# A nanobody against a helical face of a thiamine-binding domain protein

An arginine sits amid the helices that form this site on the target, a thiamine-binding protein domain-containing protein. Around it lie a lysine and a glutamate, a leucine and isoleucine patch, and a tyrosine with two serines nearby.

Target sequence: MINASVAIQVLPSVEGKDVIRVVDKVIQYLKSSGLNVYVGPFETTIEGEYDQLMEMVKRCQLICIEEGAPSVMSYVKISYRPEGGILTIDEKVTKHHQ

Starting nanobody: ELQLVESGGGLVQAGGSLTVSCAASGGIFEITNMGWSRQAPGKERELVAAIDSFGKTNYADTVKGRFTISRDNAKNTLYLQMNSLKPEDTAMYYCAKLDKGNTLEGAYWGQGTQVTVSG

Numbering runs sequentially along each chain, with no antibody scheme. All structures and binding outcomes here are computer predictions, not measurements.

The arginine is target R59. In the nanobody's CDR1, E30 forms salt bridges with it and with target K58, while lying close to the like charge of target E55. Binder I28 and E30 rest against target L62, and binder I31 covers target R59, L62, I63 and E66. In CDR2, the S53 backbone hydrogen-bonds to R59, and F54 sits against target Y29, S32, S33 and M56. Each mutant is built on the best nanobody so far, the working design, and compared with it.

## E30Y and S53F

Computed against the starting design, E30Y with S53F is negative for binding. Tyrosine removes the charge that pairs with target K58 and R59, and phenylalanine puts a large ring where CDR2 approaches R59. The mutant has no reliable placement on the target, and the two effects cannot be separated. Neither substitution is kept.

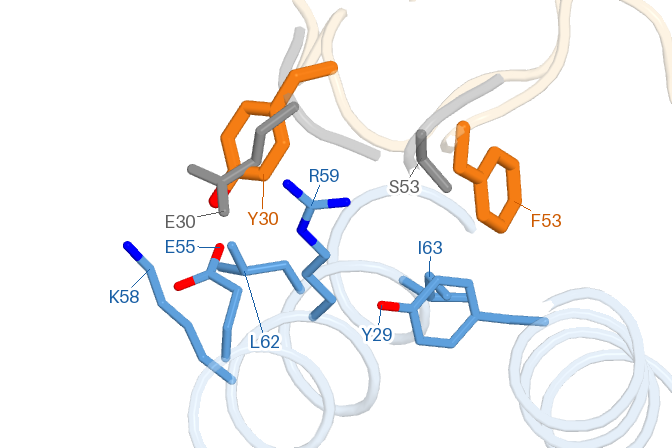
Binder E30Y and S53F near target Y29, K58 and R59, with old side chains in gray, new ones in orange and target residues in blue. Throughout, dashed lines are the polar contacts of just the one model drawn; the description keeps to bonds found in a majority of the models.

## E30D and G101M

Modelled with the target, the E30D and G101M mutant appears to be a weaker binder. Aspartate keeps the charge but has less reach toward target K58 and R59. Methionine replaces a flexible CDR3 glycine that makes no consistent contact. With the complex uncertain, either could be responsible, and the starting design stays.

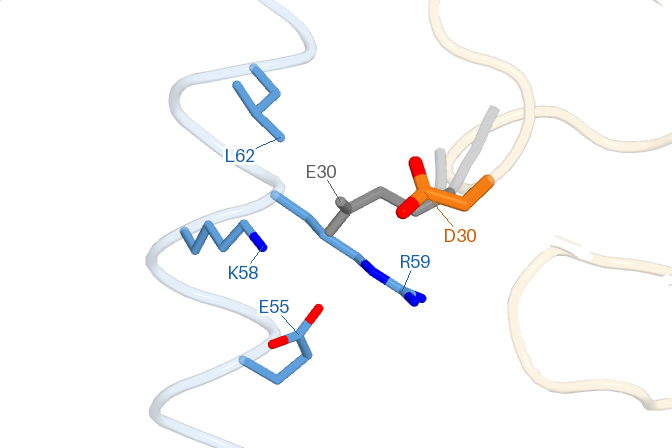
Binder E30D beside target E55, K58, R59 and L62.

## G27I

G27I behaves in the prediction as an improved binder. This CDR1 position only grazes target E66 before and after, so its own contacts do not explain the gain. Elsewhere, the binder I28 backbone gains a hydrogen bond to E66, and D99 in CDR3 gains a salt bridge with target K25. Replacing glycine may restrict the loop to a more suitable shape. I27 enters the working design.

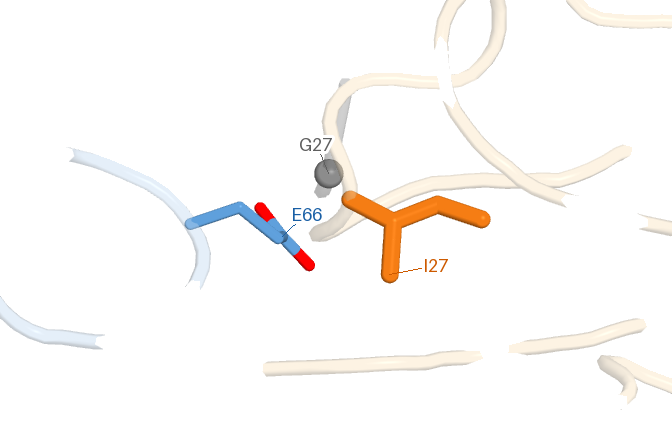
Binder G27I next to target E66.

## S53I

Against the working design, S53I is predicted to bind far more weakly. Serine lets the CDR2 backbone come close enough to hydrogen-bond with target R59, and a branched side chain may obstruct that approach. The mutant gives no dependable complex in which to check this, and it is dropped.

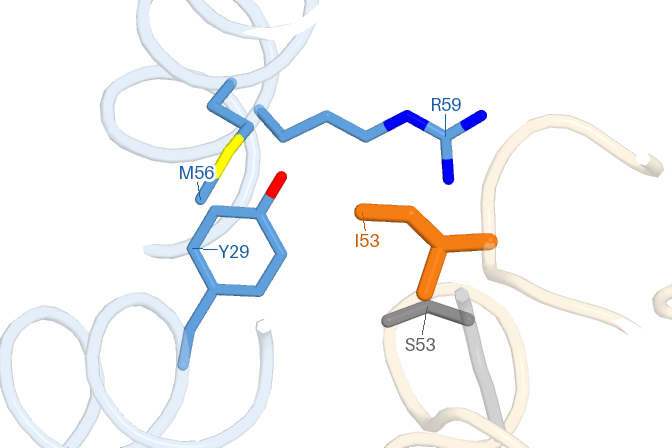
Binder S53I among target Y29, M56 and R59.

## I28W

The computed effect of I28W on binding is strongly negative. Binder I28 lies against target L62 and E66, with its backbone bonded to the latter. Tryptophan is also hydrophobic, but its broad ring may fit this spot poorly. Its contacts cannot be assigned with confidence, and I28 stays.

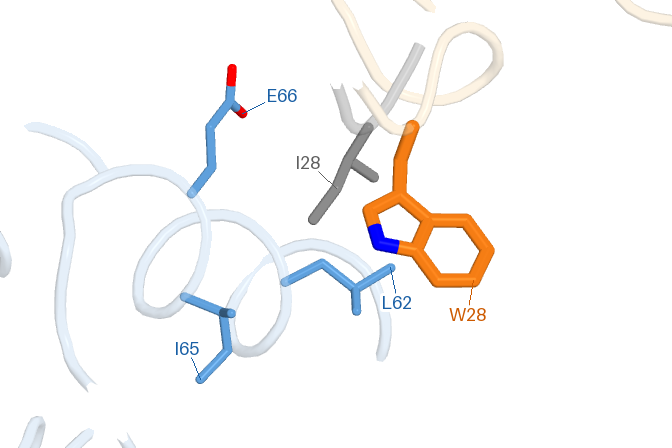
Binder I28W beside target L62, I65 and E66.

## S53K

The modelled S53K mutant looks like a much weaker binder. Lysine would bring length and positive charge to where serine's backbone meets target R59. Crowding and repulsion are both plausible, though no clear binding geometry emerges. The working design is unchanged.

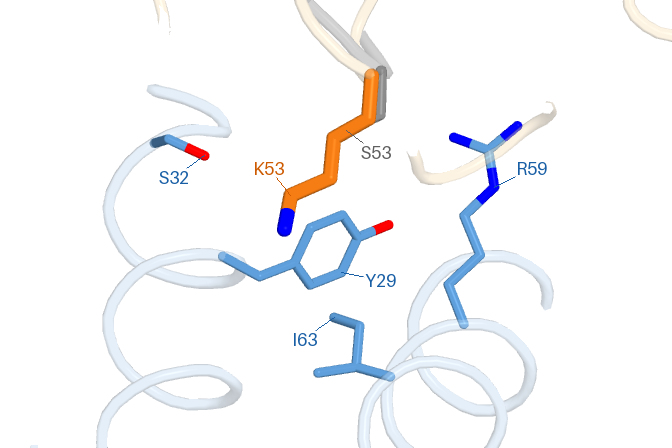
Binder S53K, laid onto the earlier design's pose, near target Y29, S32, R59 and I63.

## T32Y and S53P

Together, T32Y and S53P give an improved binder in the prediction. In CDR1, T32 has no consistent contact, whereas Y32 reaches target E66, lying against it and forming a hydrogen bond. Binder P53 keeps the backbone bond to target R59 and adds contact with target Y29. Proline's compact ring suits an aromatic neighbour and may also stiffen CDR2. Both substitutions add contacts, so neither can take sole credit, and both are carried forward.

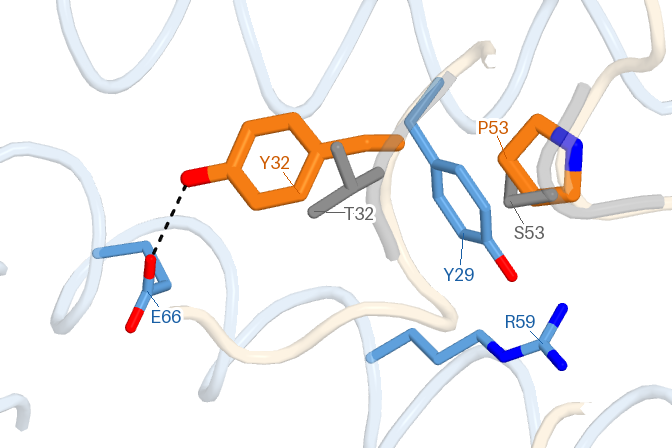
Binder S53P and T32Y with target Y29, R59 and E66.

## E30D

Compared with the working design, E30D alone has far weaker predicted binding. Binder E30 bridges target K58 and R59 and lies along the arginine, while the aspartate mutant finds no convincing placement. The charge is the same and only one methylene is missing, which suggests that reach matters. E30 is retained.

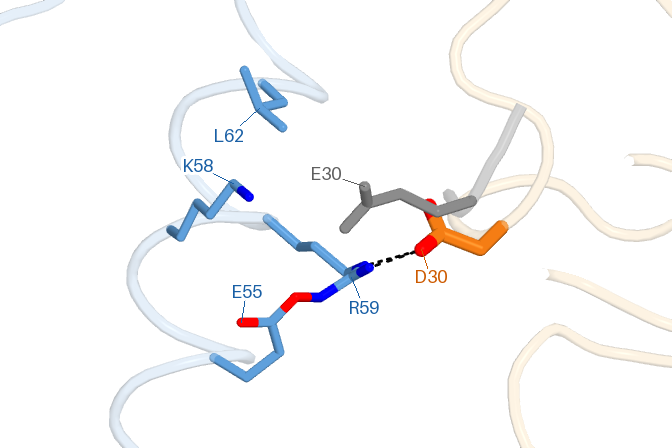
Binder E30D facing target E55, K58, R59 and L62.

## E30W and P53Y

E30W with P53Y computes as strongly negative for binding. Tryptophan cannot form the salt bridges to target K58 and R59, and tyrosine needs much more room than proline beside target Y29. Either could account for the loss of a well-defined complex, and neither is kept.

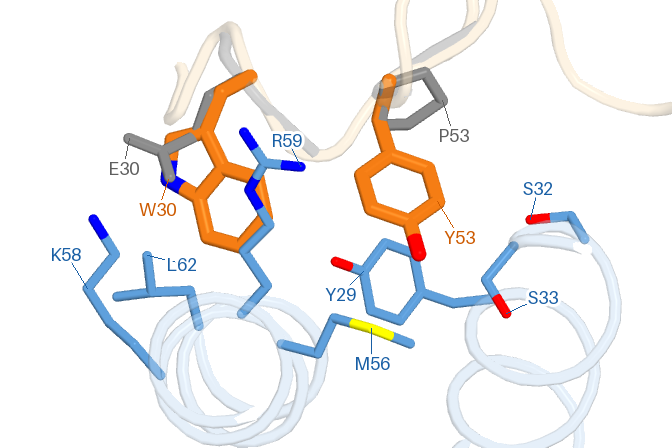
Binder E30W and P53Y, laid onto the earlier design's pose, near target Y29, M56, K58 and R59.

## E30Q

Modelled with the target, E30Q seems a far weaker binder. Glutamine has glutamate's length but no charge to pair with target K58 and R59, and the mutant's placement is uncertain. Any relief of repulsion from target E55 apparently fails to compensate. Taken with E30D, this suggests that the position needs both charge and length, and E30 stays.

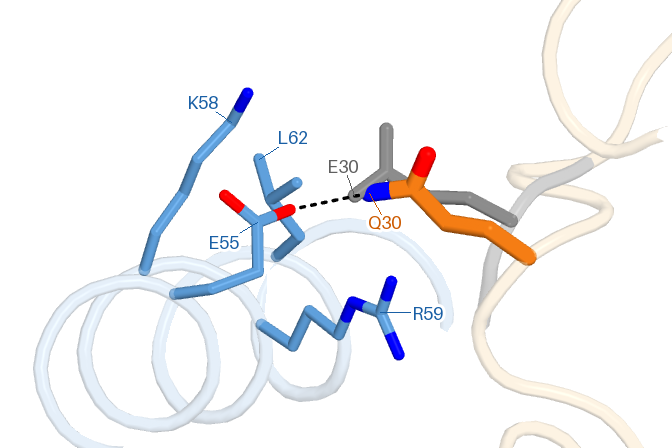
Binder E30Q near target E55, K58, R59 and L62.

## D52N

D52N is predicted to behave as an improved binder. In CDR2, D52 only brushes target S32, whereas N52 hydrogen-bonds to that residue's backbone. A likely reason is that an amide can donate a hydrogen bond to a backbone carbonyl, which a charged carboxylate cannot. N52 joins the working design.

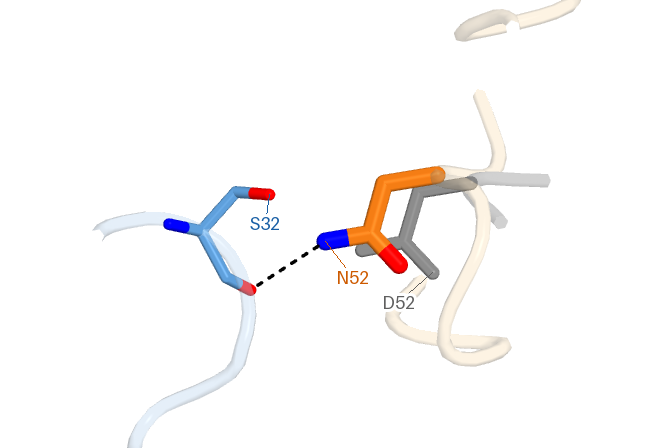
Binder D52N beside target S32.

## P53K

Set against the working design, P53K is expected to bind far more weakly. Binder P53 still rests on target Y29, although its backbone bond to target R59 is no longer evident. Lysine gives no trustworthy complex, just as when it replaced serine, so its size or charge probably matters beyond the loss of proline. P53 is retained.

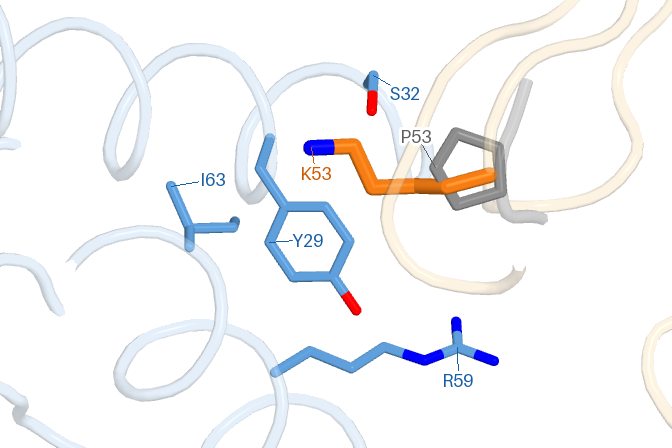
Binder P53K, laid onto the earlier design's pose, with target Y29, S32, R59 and I63.

## I28W with Y32, N52 and P53 present

In this background, I28W computes as negative for binding. This time the complex can be interpreted: tryptophan still touches target L62 and E66, but the backbone hydrogen bond to E66 is gone, as is the salt bridge from binder E30 to target R59. The larger ring seems to keep the packing at the cost of shifting CDR1. I28 stays.

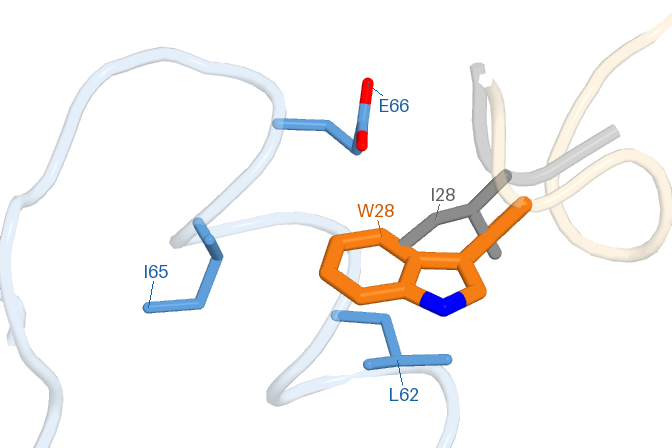
Binder I28W against target L62, I65 and E66.

## I28K and Y32E

The modelled I28K and Y32E mutant appears to bind much more weakly. Lysine puts a charge where isoleucine meets hydrophobic target L62, and glutamate replaces a hydrogen-bond partner of target E66 with a like charge. Both look unfavourable, but the new contacts are uncertain and the effects cannot be separated. The pair is dropped.

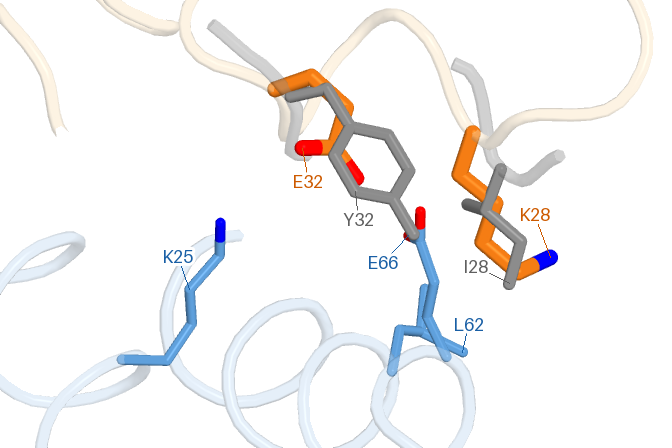
Binder I28K and Y32E near target K25, L62 and E66.

## Y32H

Y32H behaves in the prediction as a binder about equivalent to the working design. Like tyrosine, histidine lies against target E66 and hydrogen-bonds to it, so either polar ring seems to serve. With no clear gain, Y32 stays.

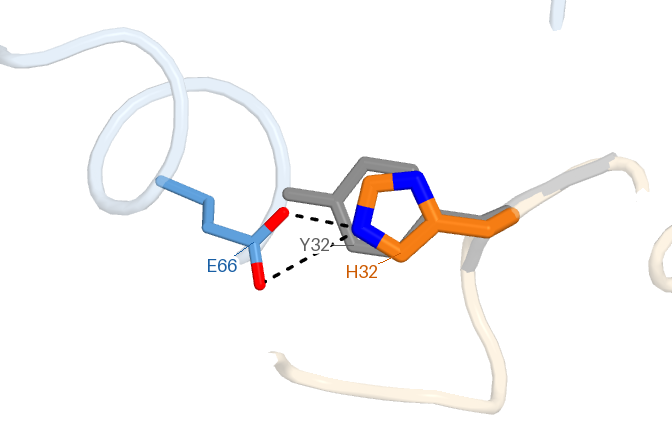
Binder Y32H beside target E66.

## P53W

Relative to the working design, predicted binding for P53W is far weaker. The largest side chain replaces proline's compact contact with target Y29, and no reliable arrangement results. This fits the other mutants at this position, where room appears limited. P53 is kept.

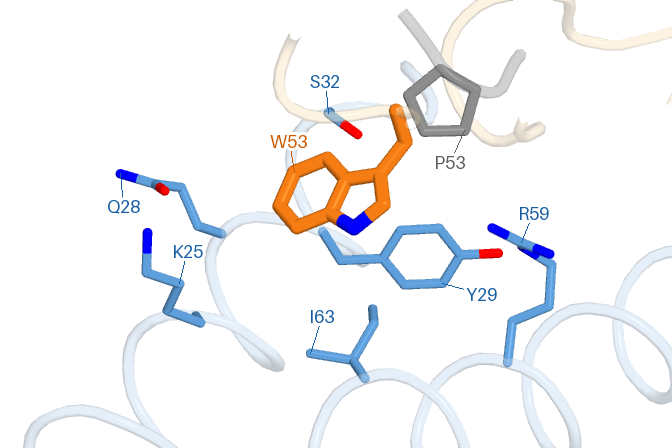
Binder P53W among target K25, Q28, Y29, S32, R59 and I63.

## I27L

The computed effect of I27L on binding is essentially flat. Both isomers only skim target E66, consistent with a position that influences the loop more than it fits the target. I27 stays.

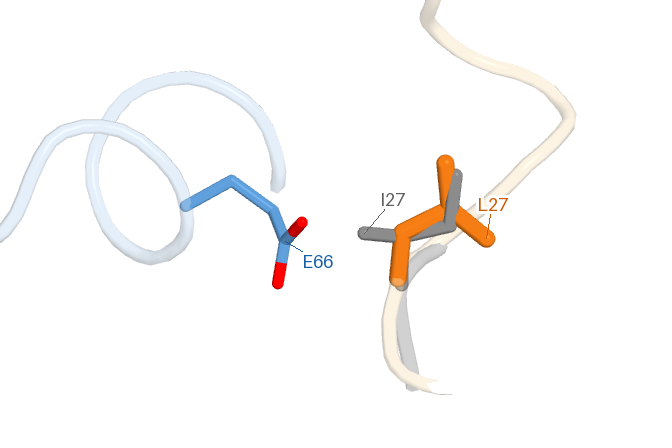
Binder I27L next to target E66.

## E30K

Modelled with the target, E30K looks like a far weaker binder. The acid that pairs with target K58 and R59 becomes a base that would probably repel them. Nearby target E55 apparently offers no rescue, and the mutant has no well-defined placement. E30 is retained.

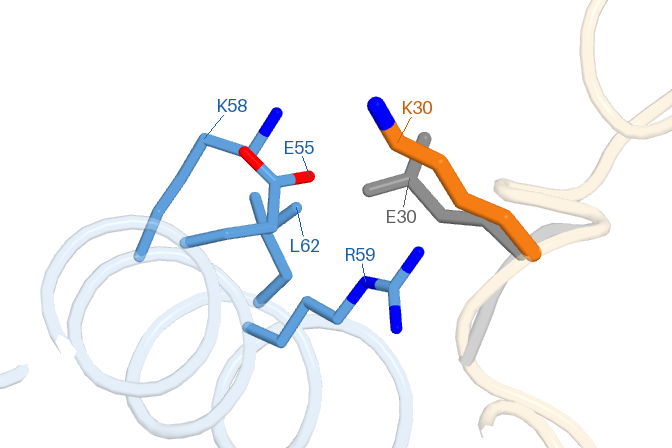
Binder E30K, laid onto the earlier design's pose, facing target E55, K58, R59 and L62.

## The design with G27I, T32Y, D52N and S53P

The best design of the series carries these four substitutions. Its predicted binding is far better than that of the start, and its interface is modelled with moderate confidence.

Final nanobody: ELQLVESGGGLVQAGGSLTVSCAASGIIFEIYNMGWSRQAPGKERELVAAINPFGKTNYADTVKGRFTISRDNAKNTLYLQMNSLKPEDTAMYYCAKLDKGNTLEGAYWGQGTQVTVSG

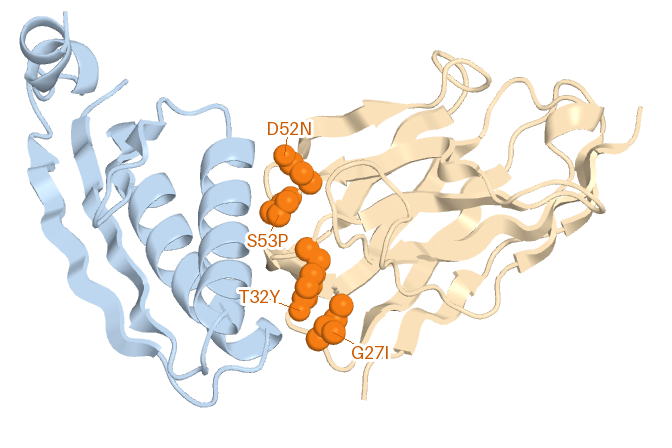
The whole final complex, with the target in pale blue, the binder in pale orange and the side chains that differ from the start as orange spheres.

## What this target wants from a binder

The predictions favour an interface carried by CDR1 and CDR2. At binder position 30 they prefer glutamate, which appears to have both the charge and the reach for target K58 and R59. Around it, binder I28 and I31 cover the surface at target L62 and E66, and a hydrogen-bonding ring at binder position 32, tyrosine or histidine, engages E66. At binder position 27, isoleucine is favoured over glycine, and leucine does about as well.

In CDR2, they favour asparagine at 52 for the target S32 backbone and a compact residue at 53, with proline resting on target Y29. Binder F54 covers the neighbouring surface and binder D99 pairs with target K25, though these two, like I31, are not tested by substitution.

The predictions argue against shortening, neutralising or reversing the charge-bearing side chain of binder E30, against bulky or long side chains at 53, and against tryptophan at 28. Charges at binder positions 28 and 32 also fare poorly, although they are tested only as a pair.